# An antibody Fv against an Arsenicicoccus GNAT family N-acetyltransferase

The starting design is an antibody Fv that lays its CDR-H3 loop along a strand of the target, a GNAT family N-acetyltransferase from Arsenicicoccus, while its light chain meets a largely acidic surface alongside. All structures and outcomes here come from computation, and none has been measured.

Target: MTDVQVTNNPEQHRYEARIDGELAGFAEYQLTDDLAEFTHTEVDPAFEGKGVGSALARYGLDDVREQGTRKVKPTCPFIKGWIERHREYEPLVYGG

Starting design: VH: QVQLVQSGAEVKKPGASVKVSCKASGYTFTSNDINWVRQATGQGLEWMGGMDPKNGETGYAQKFQGRVTMTTNTAISTAYMELSSLRSEDTAVYYCVRIANFLTDDGIVVALDPWGQGTLVTVSS VL: QSVLTQPPSASGTPGQRVTISCSGSSSNIGRRGVSWYQQLPGTAPKLLIYSNYRRLSGVPDRFSGSKSGTSASLAIGGLQSEDEADYYCAAKLSIDSFEYVFGGGTRLTVL

Co-folded model of the target and the binder:
Amino acid sequence: MTDVQVTNNPEQHRYEARIDGELAGFAEYQLTDDLAEFTHTEVDPAFEGKGVGSALARYGLDDVREQGTRKVKPTCPFIKGWIERHREYEPLVYGG
Amino acid sequence: QVQLVQSGAEVKKPGASVKVSCKASGYTFTSNDINWVRQATGQGLEWMGGMDPKNGETGYAQKFQGRVTMTTNTAISTAYMELSSLRSEDTAVYYCVRIANFLTDDGIVVALDPWGQGTLVTVSS
Amino acid sequence: QSVLTQPPSASGTPGQRVTISCSGSSSNIGRRGVSWYQQLPGTAPKLLIYSNYRRLSGVPDRFSGSKSGTSASLAIGGLQSEDEADYYCAAKLSIDSFEYVFGGGTRLTVL
């Protein structure tokens, strides 16, 4: 079983996914008082098929929900499509 | 269609500077990074640097650190590369190129697409 | 000088299958997606393959890419005279960086 570890890096404005300590992908965001805009979700092709993008989406959206102060604006097409497939996150979406 | 159109050929003397422009169209300019790659006559491709037009962040190849500056004017969707203290070895075709985003089932992967048509810079005395 | 190694030339006759190799290290090809570019004489490079094997829309399916360990290959099946060009492999050095490294290029001649 592949163990994808996700953390938040607020200094670089992104969530980071690691496998065995190696950076496998990241999800970039921009914050205002009311919004967490997810702008880009890049994955390293070396880790293809290991659920890196999904781990980033789940962790990041859960983190925004747990903080409770912001709605999500998914301008990243990967995050947007992921939310469409995981409708439990739709109430978190700005305007949605 | 996504296009990158570069400024015309330049002839420069050693010690001068050159600034090449790259006008983007067909996409949202701030959504993708821009790279610069050069190619001396009969030689291979050499990465010079890149920048994020959204926030102005840059990364330069160590070989060019201190001589290259990459900037943008987002109002006119144009990127610039300036190379100073020119030498004859800087004679090359200079390309701007977009880092394109490709959506996959598990995130976005990137590659260089499209390339500008190239700008010949000739450095001779 | 390139950190990715390609043969300087390759050749084939129309209809043949030709492969072009790209050798690197565990720090580039072994860990990163490889892309392939075609440069026709007097023109800018064009993207053919990204992420090791993914063909850009509009590229004929006789072009294919693969990677194994620290080596990558571009295969061109059903070779045609218009395939005569320079071919470059490339890899991004880090997901964190803008930087690409290129192979030295392979001149393909169609005999």
């Amino acid at each position: 079983m592949t163990d994808v570890q996700v953390t938040n890096n607020p200094e670089q404005h992104r969530y980071e996914a690691r496998i065995d300590g190696e950076l496998a992908g990241f999800a970039e965001y921009q914050l205002t008082d009311d919004l967490a805009e997810f702008t880009h979700t890049e994955v390293d092709p070396a880790f293809e098929g290991k659920g890196v993008g999904s781990a980033l989406a789940r962790y990041g959206l859960d983190d925004v929900r747990e903080q409770g102060t912001r709605k999500v604006k998914p301008t990243c097409p990967f995050i947007k499509g992921w939310i469409e497939r995981h409708r439990e996150y739709e109430p978190l979406v700005y305007g949605g | 269609q996504v296009q990158l159109v570069q400024s015309g050929a330049e002839v420069k003397k050693p010690g001068a500077s050159v600034k090449v422009s790259c006008k983007a169209s067909g996409y949202t300019f701030t959504s993708n990074d821009i790279n610069w790659v050069r190619q001396a006559t009969g030689q291979g491709l050499e990465w010079m640097g890149g920048m994020d037009p959204k926030n102005g962040e840059t990364g330069y190849a160590q070989k060019f650190q201190g001589r290259v500056t990459m900037t943008t004017n987002t109002a006119i969707s144009t990127a610039y590369m300036e190379l100073s203290s020119l030498r004859s070895e800087d004679t090359a075709v200079y390309y701007c190129v977009r880092i394109a985003n490709f959506l996959t089932d598990d995130g976005i992967v990137v590659a260089l697409d499209p390339w500008g048509q190239g700008t010949l810079v000739t450095v001779s005395s | 000088q390139s950190v990715l190694t390609q043969p300087p030339s390759a050749s084939g006759t129309p209809g043949q299958r030709v492969t072009i190799s790209c050798s690197g290290s565990s720090s580039n090809i072994g860990r990163r997606g490889v892309s392939w570019y075609q440069q026709l004489p007097g023109t800018a490079p064009k993207l053919l393959i990204y992420s090791n094997y993914r063909r850009l829309s509009g590229v004929p399916d006789r072009f294919s890419g693969s990677k194994s360990g620290t080596s990558a290959s571009l295969a061109i099946g059903g070779l045609q005279s218009e395939d005569e060009a320079d071919y470059y492999c490339a890899a991004k050095l880090s997901i964190d960086s803008f930087e690409y490294v290129f192979g030295g290029g392979t001149r393909l001649t169609v005999l």

Binder residues carry H: (heavy) or L: (light) and are numbered sequentially along each chain; unprefixed residues belong to the target.

H:Ile108 makes backbone hydrogen bonds with Thr41 and Val43 and rests against His40 and Pro77. H:Leu103 covers Pro77 and Phe78, and H:Asp106 hydrogen-bonds to the backbone from Gly51 to Ser54. L:Ile95 lies across Leu23, Phe26 and Glu42 to Asp44. Salt bridges join L:Arg31 to Glu22, L:Arg32 to Glu22 and Asp44, L:Arg54 to Glu48, L:Lys92 to Glu42, and L:Asp96 to Arg14.

1. H:Lys54Val/H:Gly107Thr/H:Ile108Val: predicted binding deteriorates sharply versus the starting design. The mutant cannot be placed reliably, so its contacts are unknown. Originally H:Lys54 only grazes Gln30, while H:Gly107 lies near Thr41, Val43 and Phe78. A branched threonine there may crowd the strand, and valine shortens the neighbouring anchor.

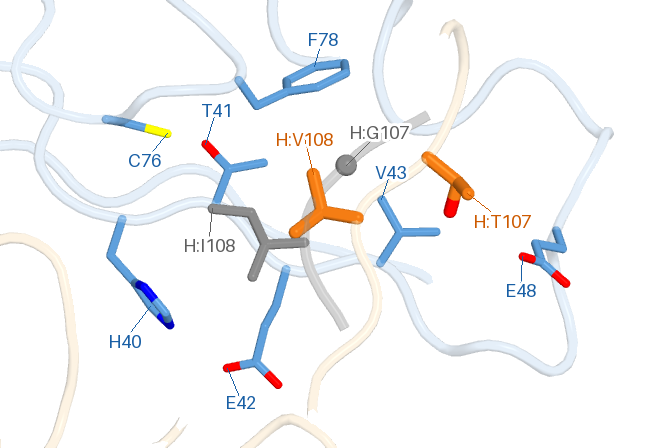
H:Ile108Val and H:Gly107Thr near His40 to Val43 and Phe78, with old side chains gray, new ones orange and target residues blue. These views use one predicted model apiece and draw its polar contacts as dashes; a bond that most other predictions lack is treated as absent in the text.

2. With H:Ser31Asp/H:Thr104Met/H:Asp106Phe, the modelled hold on the target tightens. H:Phe106 trades the aspartate's hydrogen bonds for contact with Val43 and Glu48, plausibly burying more nonpolar surface. H:Met104 skims Phe78 as the threonine did, and H:31, in CDR-H1, has no lasting contact either way. No mutation is tested alone, and all three are carried forward.

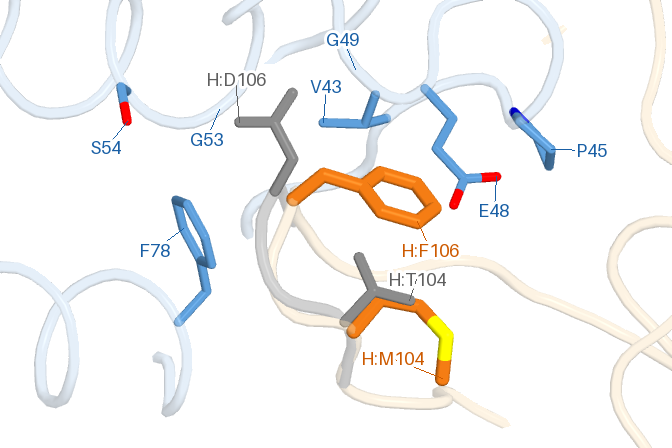
H:Asp106Phe and H:Thr104Met with Val43, Glu48, Gly53 and Phe78.

3. The binder bearing H:Val110Arg/L:Arg31Leu/L:Ile95Leu is predicted to stick less well than the best design so far. H:Arg110 adds His40 contact and a salt bridge to Glu42. However, L:Leu31 gives up the Glu22 bridge while reaching Phe47, and L:Leu95 exchanges Val43 for Gly25. The new charge pair apparently cannot offset the other changes.

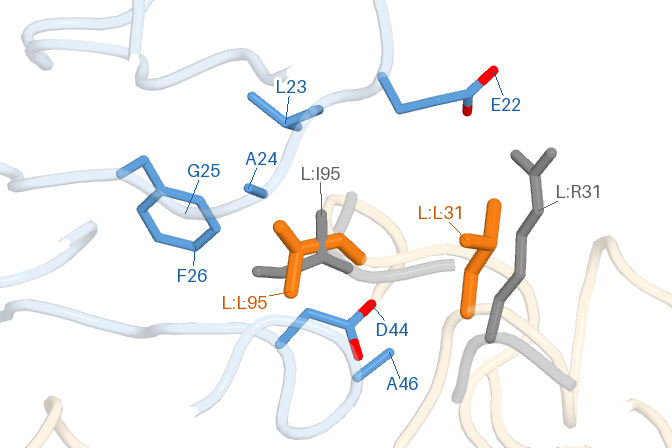
L:Ile95Leu and L:Arg31Leu with Glu22 to Phe26 and Asp44.

4. Engineered into the best design so far, H:Ile99Val/H:Asn101His tightens predicted binding. H:His101 settles against His40, which the asparagine hardly reached, perhaps because a ring offers a broader surface. H:99 stays out of steady contact, and L:Asp96 picks up Leu23. Both mutations are kept.

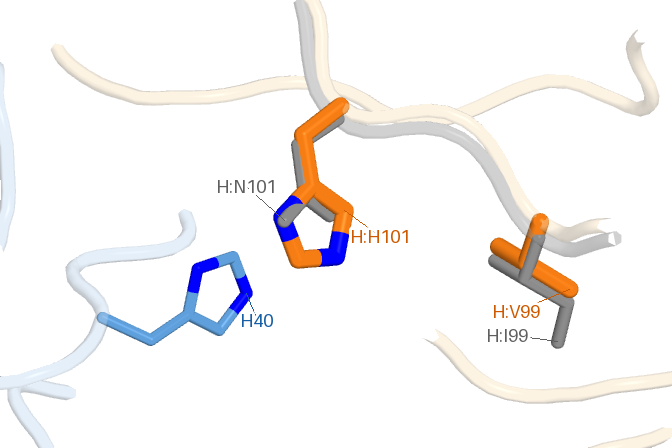
H:Asn101His and H:Ile99Val with His40.

5. H:His101Gln/H:Phe106Asp/H:Ile108Gly: computed binding falls far below the best design so far. H:Gln101 hydrogen-bonds to His40, and H:Asp106 recovers the bonds to Gly51 through Ser54. Glycine at H:108, however, loses the packing against His40, Thr41, Pro77 and Phe78, along with the backbone bond to Thr41. That vacated surface is a likely cost.

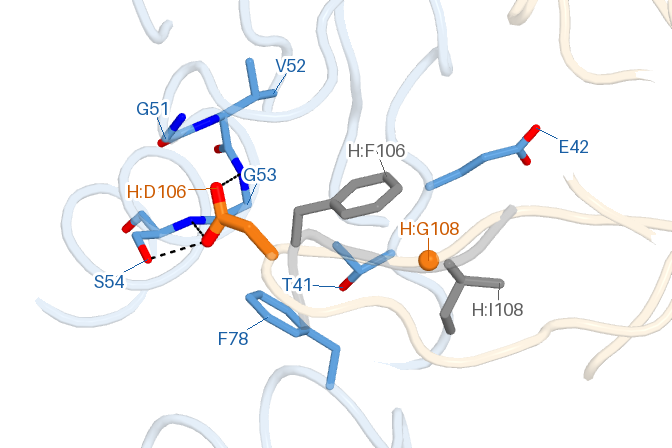
H:Phe106Asp and H:Ile108Gly with Thr41, Gly51 to Ser54 and Phe78.

6. With H:Ile108Phe/H:Val109Thr/L:Tyr53Phe, the predicted hold loosens greatly, and no dependable binding arrangement emerges. A rigid ring may fit poorly where isoleucine met the strand, and threonine makes the contact with Pro45 more polar. L:Tyr53, in slight contact with Glu48, also loses its hydroxyl.

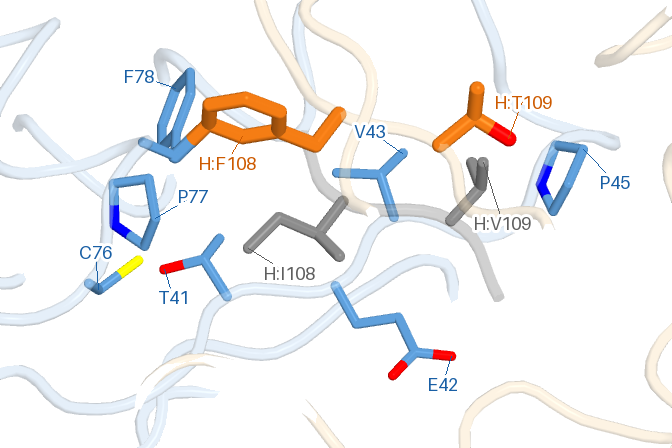
H:Ile108Phe and H:Val109Thr with Thr41, Val43, Pro45 and Pro77.

7. The binder bearing H:Phe106Leu/L:Ser51Leu is expected to stick far worse than the best design so far. Its position on the target is uncertain. Leucine may not reproduce the flat ring's fit against Val43 and Glu48, or may be too bulky where the small L:Ser51 brushed Pro45.

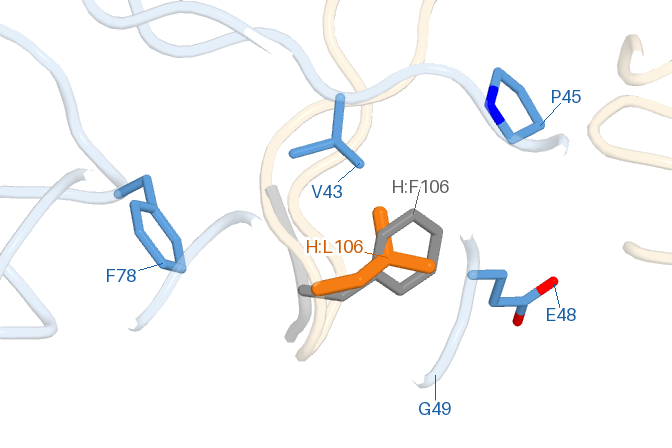
H:Phe106Leu with Val43, Pro45 and Glu48.

8. Introduced into the best design so far, H:Ile108Tyr/L:Arg31Phe greatly weakens modelled binding. Tyrosine keeps the backbone bonds but exchanges Phe78 for Cys76, and L:Phe31 abandons Glu22. H:Leu103 also loses Pro77, and the salt bridges from L:Arg54 and L:Lys92 break, suggesting a shift across the interface.

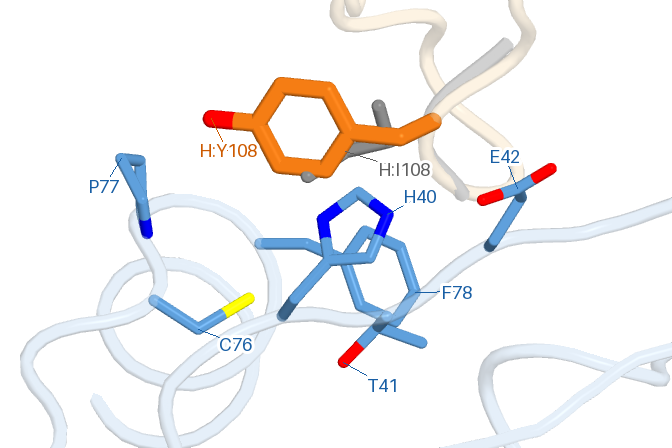
H:Ile108Tyr with His40, Thr41 and Cys76 to Phe78.

9. H:Phe106Val/L:Arg31Lys: predicted binding drops steeply versus the best design so far. Lysine preserves the Glu22 salt bridge, whereas valine keeps Glu48 but no longer reaches Val43. The shorter side chain at H:106 may be responsible, though so small a contact change hardly explains the size of the drop.

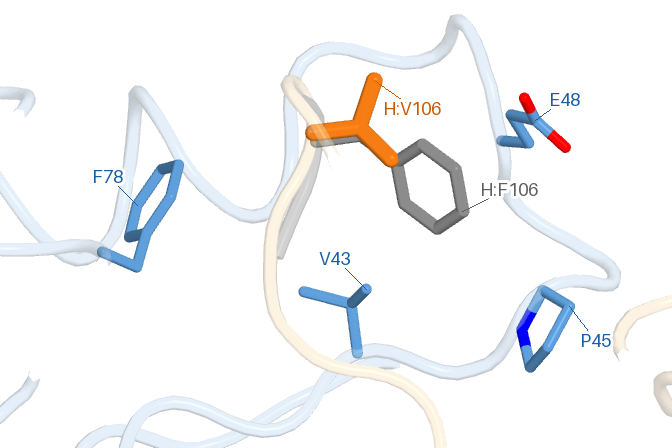
H:Phe106Val with Val43, Pro45 and Glu48.

10. With H:Phe106Asp/L:Arg54Tyr, the computed hold is essentially unchanged, and neither mutation is kept. Aspartate leaves Val43 and Glu48 to hydrogen-bond with Gly51 through Ser54, a glycine-rich stretch whose backbone amides should suit a carboxylate. L:Tyr54 replaces the Glu48 salt bridge with a hydrogen bond. H:106 seems to have two workable modes, which points to the other mutations as the trouble in mutant 5.

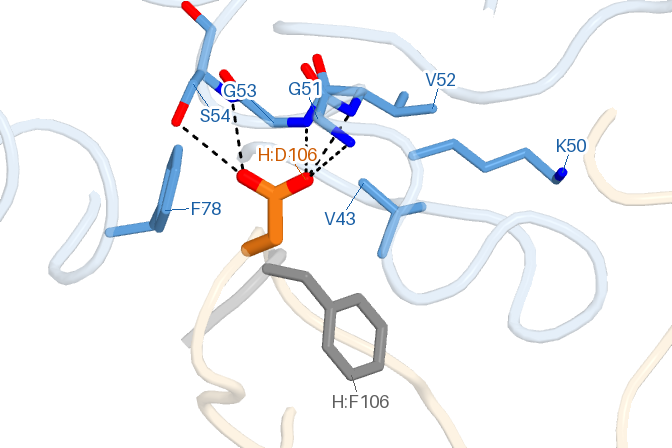
H:Phe106Asp with Val43 and Lys50 to Ser54.

11. The binder bearing H:Gly107Gln/L:Gly33Thr/L:Ile95Leu is predicted to stick much more weakly than the best design so far. No trustworthy complex is obtained. Both glycines sat close to the target, H:Gly107 by the strand and L:Gly33 by Pro45, so added side chains may clash or bend the loops. L:Leu95 also reshapes a broad contact.

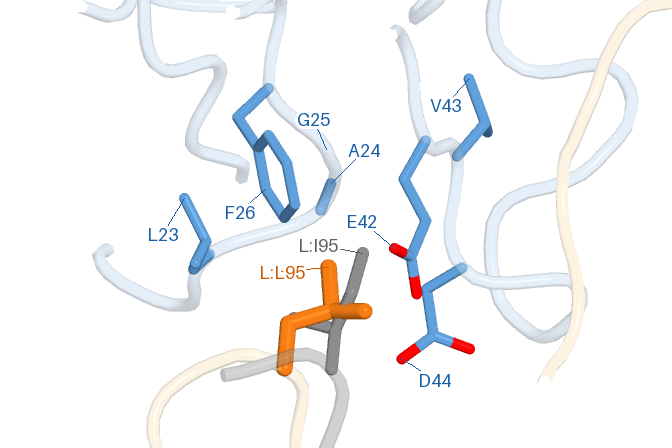
L:Ile95Leu with Leu23 to Phe26 and Glu42 to Asp44.

12. Built into the best design so far, H:Met104Trp/L:Ile95Arg severely loosens predicted binding and leaves the docking unresolved. Arginine puts a charge where isoleucine covered the nonpolar Leu23 and Phe26, probably a poor exchange despite the nearby acids. Tryptophan adds bulk where methionine only skimmed Phe78.

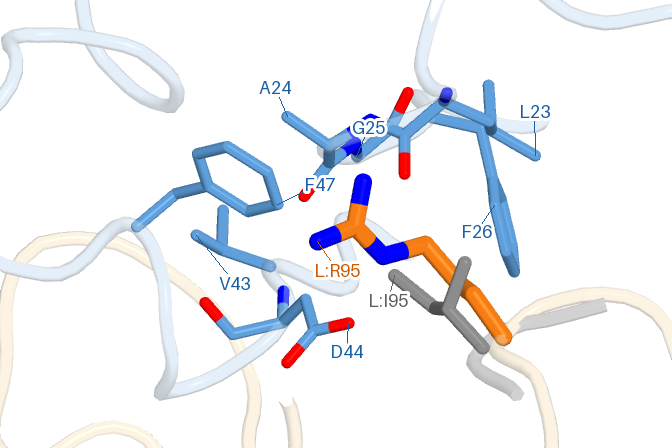
L:Ile95Arg, laid onto the earlier design's pose, with Leu23, Phe26, Val43 and Asp44.

13. H:Ile108Tyr/L:Arg31Asn: modelled binding deteriorates greatly versus the best design so far. As in mutant 8, tyrosine trades Phe78 for Cys76, H:Leu103 leaves Pro77, and salt bridges to Glu22, Glu42 and Glu48 are lost. Both mutants add tyrosine and remove L:Arg31, so the two possible causes cannot be separated.

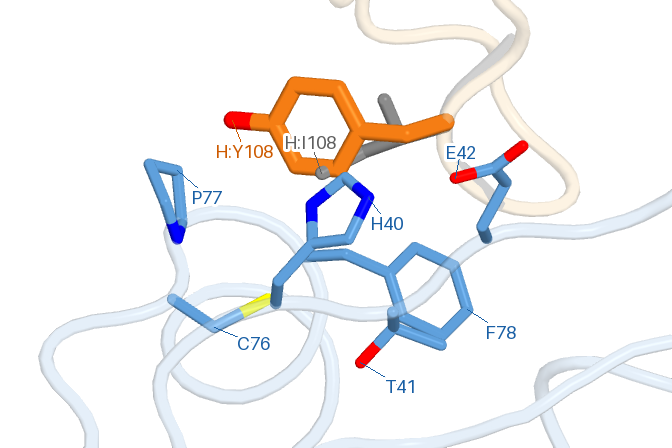
H:Ile108Tyr with His40 to Glu42 and Cys76 to Phe78.

14. With H:Leu103Ile/H:Val110Leu, the expected hold becomes far looser. H:Ile103 keeps Pro77 but loses Phe78, while H:Leu110 still meets Glu42. H:Phe106 gains a backbone bond to Gly53, but L:Ile95 loses Val43 and L:Asp96 loses Leu23. Both mutations conserve hydrophobicity, so branching and size probably matter.

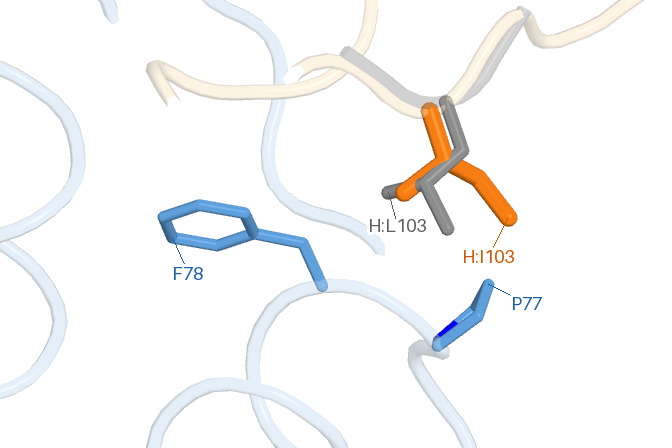
H:Leu103Ile with Pro77 and Phe78.

15. The binder bearing H:Asp52Asn/H:Phe102Leu is predicted to stick better than the best design so far, and both mutations are kept. Neither position contacts the target steadily, before or after. Elsewhere, H:Phe106 gains Pro45 and L:Arg54 loses its Glu48 bridge. These contacts do not clearly explain the gain; less negative charge near an acidic target, or a subtly reshaped CDR-H3, might.

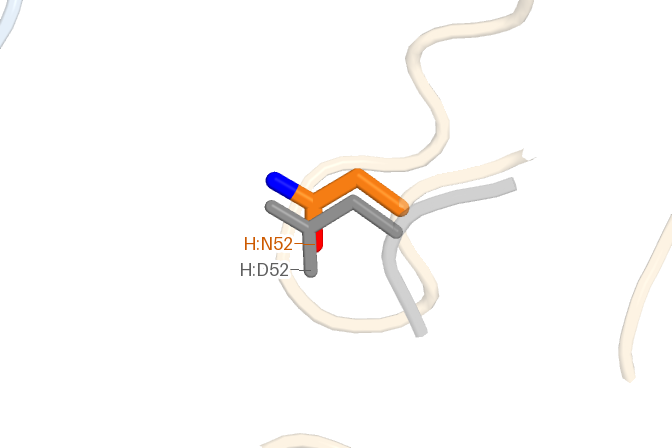
H:Asp52Asn, with no target residue near enough to draw.

16. Engineered into the best design so far, H:Gly107Ile/H:Ile108Thr drastically weakens computed binding, and the mutant finds no convincing placement. Isoleucine may crowd the strand that glycine lay beside, while threonine offers His40, Pro77 and Phe78 a smaller, more polar partner.

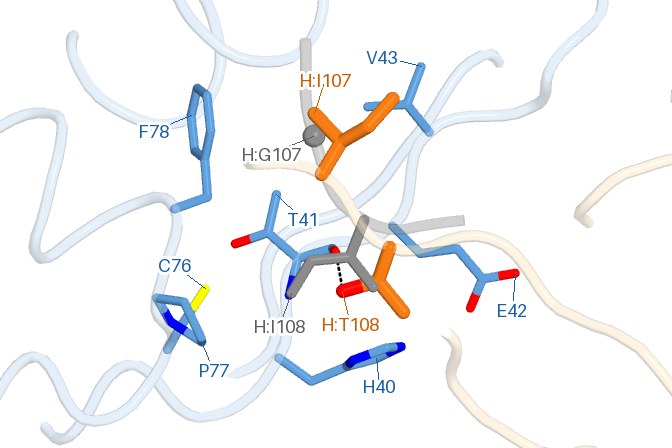
H:Ile108Thr and H:Gly107Ile with His40 to Val43, Pro77 and Phe78.

The best design overall is mutant 15, predicted to bind far better than the start, with a confidently modelled interface. It carries H:Ser31Asp/H:Asp52Asn/H:Ile99Val/H:Asn101His/H:Phe102Leu/H:Thr104Met/H:Asp106Phe and the original light chain.

Final design: VH: QVQLVQSGAEVKKPGASVKVSCKASGYTFTDNDINWVRQATGQGLEWMGGMNPKNGETGYAQKFQGRVTMTTNTAISTAYMELSSLRSEDTAVYYCVRVAHLLMDFGIVVALDPWGQGTLVTVSS VL: QSVLTQPPSASGTPGQRVTISCSGSSSNIGRRGVSWYQQLPGTAPKLLIYSNYRRLSGVPDRFSGSKSGTSASLAIGGLQSEDEADYYCAAKLSIDSFEYVFGGGTRLTVL

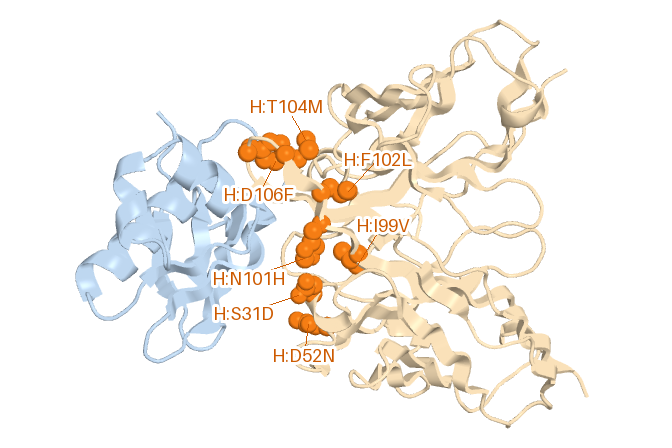
The final complex, with the target pale blue, the binder pale orange and side chains that differ from the start as orange spheres.

The predictions favor a CDR-H3 whose backbone pairs with Thr41 and Val43, supported by closely fitted aliphatic side chains: H:Ile108 against His40, Pro77 and Phe78, H:Leu103 over Pro77 and Phe78, and valines at H:109 and H:110. They also favor histidine at H:101 against His40, and phenylalanine at H:106 across Val43, Pro45 and Glu48, with aspartate comparable there when paired with L:Tyr54. From the light chain they favor L:Ile95 on Leu23 and Phe26, basic residues facing Glu22, Glu42 and Asp44, and an acid facing Arg14.

They disfavor adding a side chain at H:107, replacing H:Ile108, L:Ile95 or L:Arg31, and putting leucine or valine at H:106. Every mutant combines mutations, so these preferences for single positions remain inferences.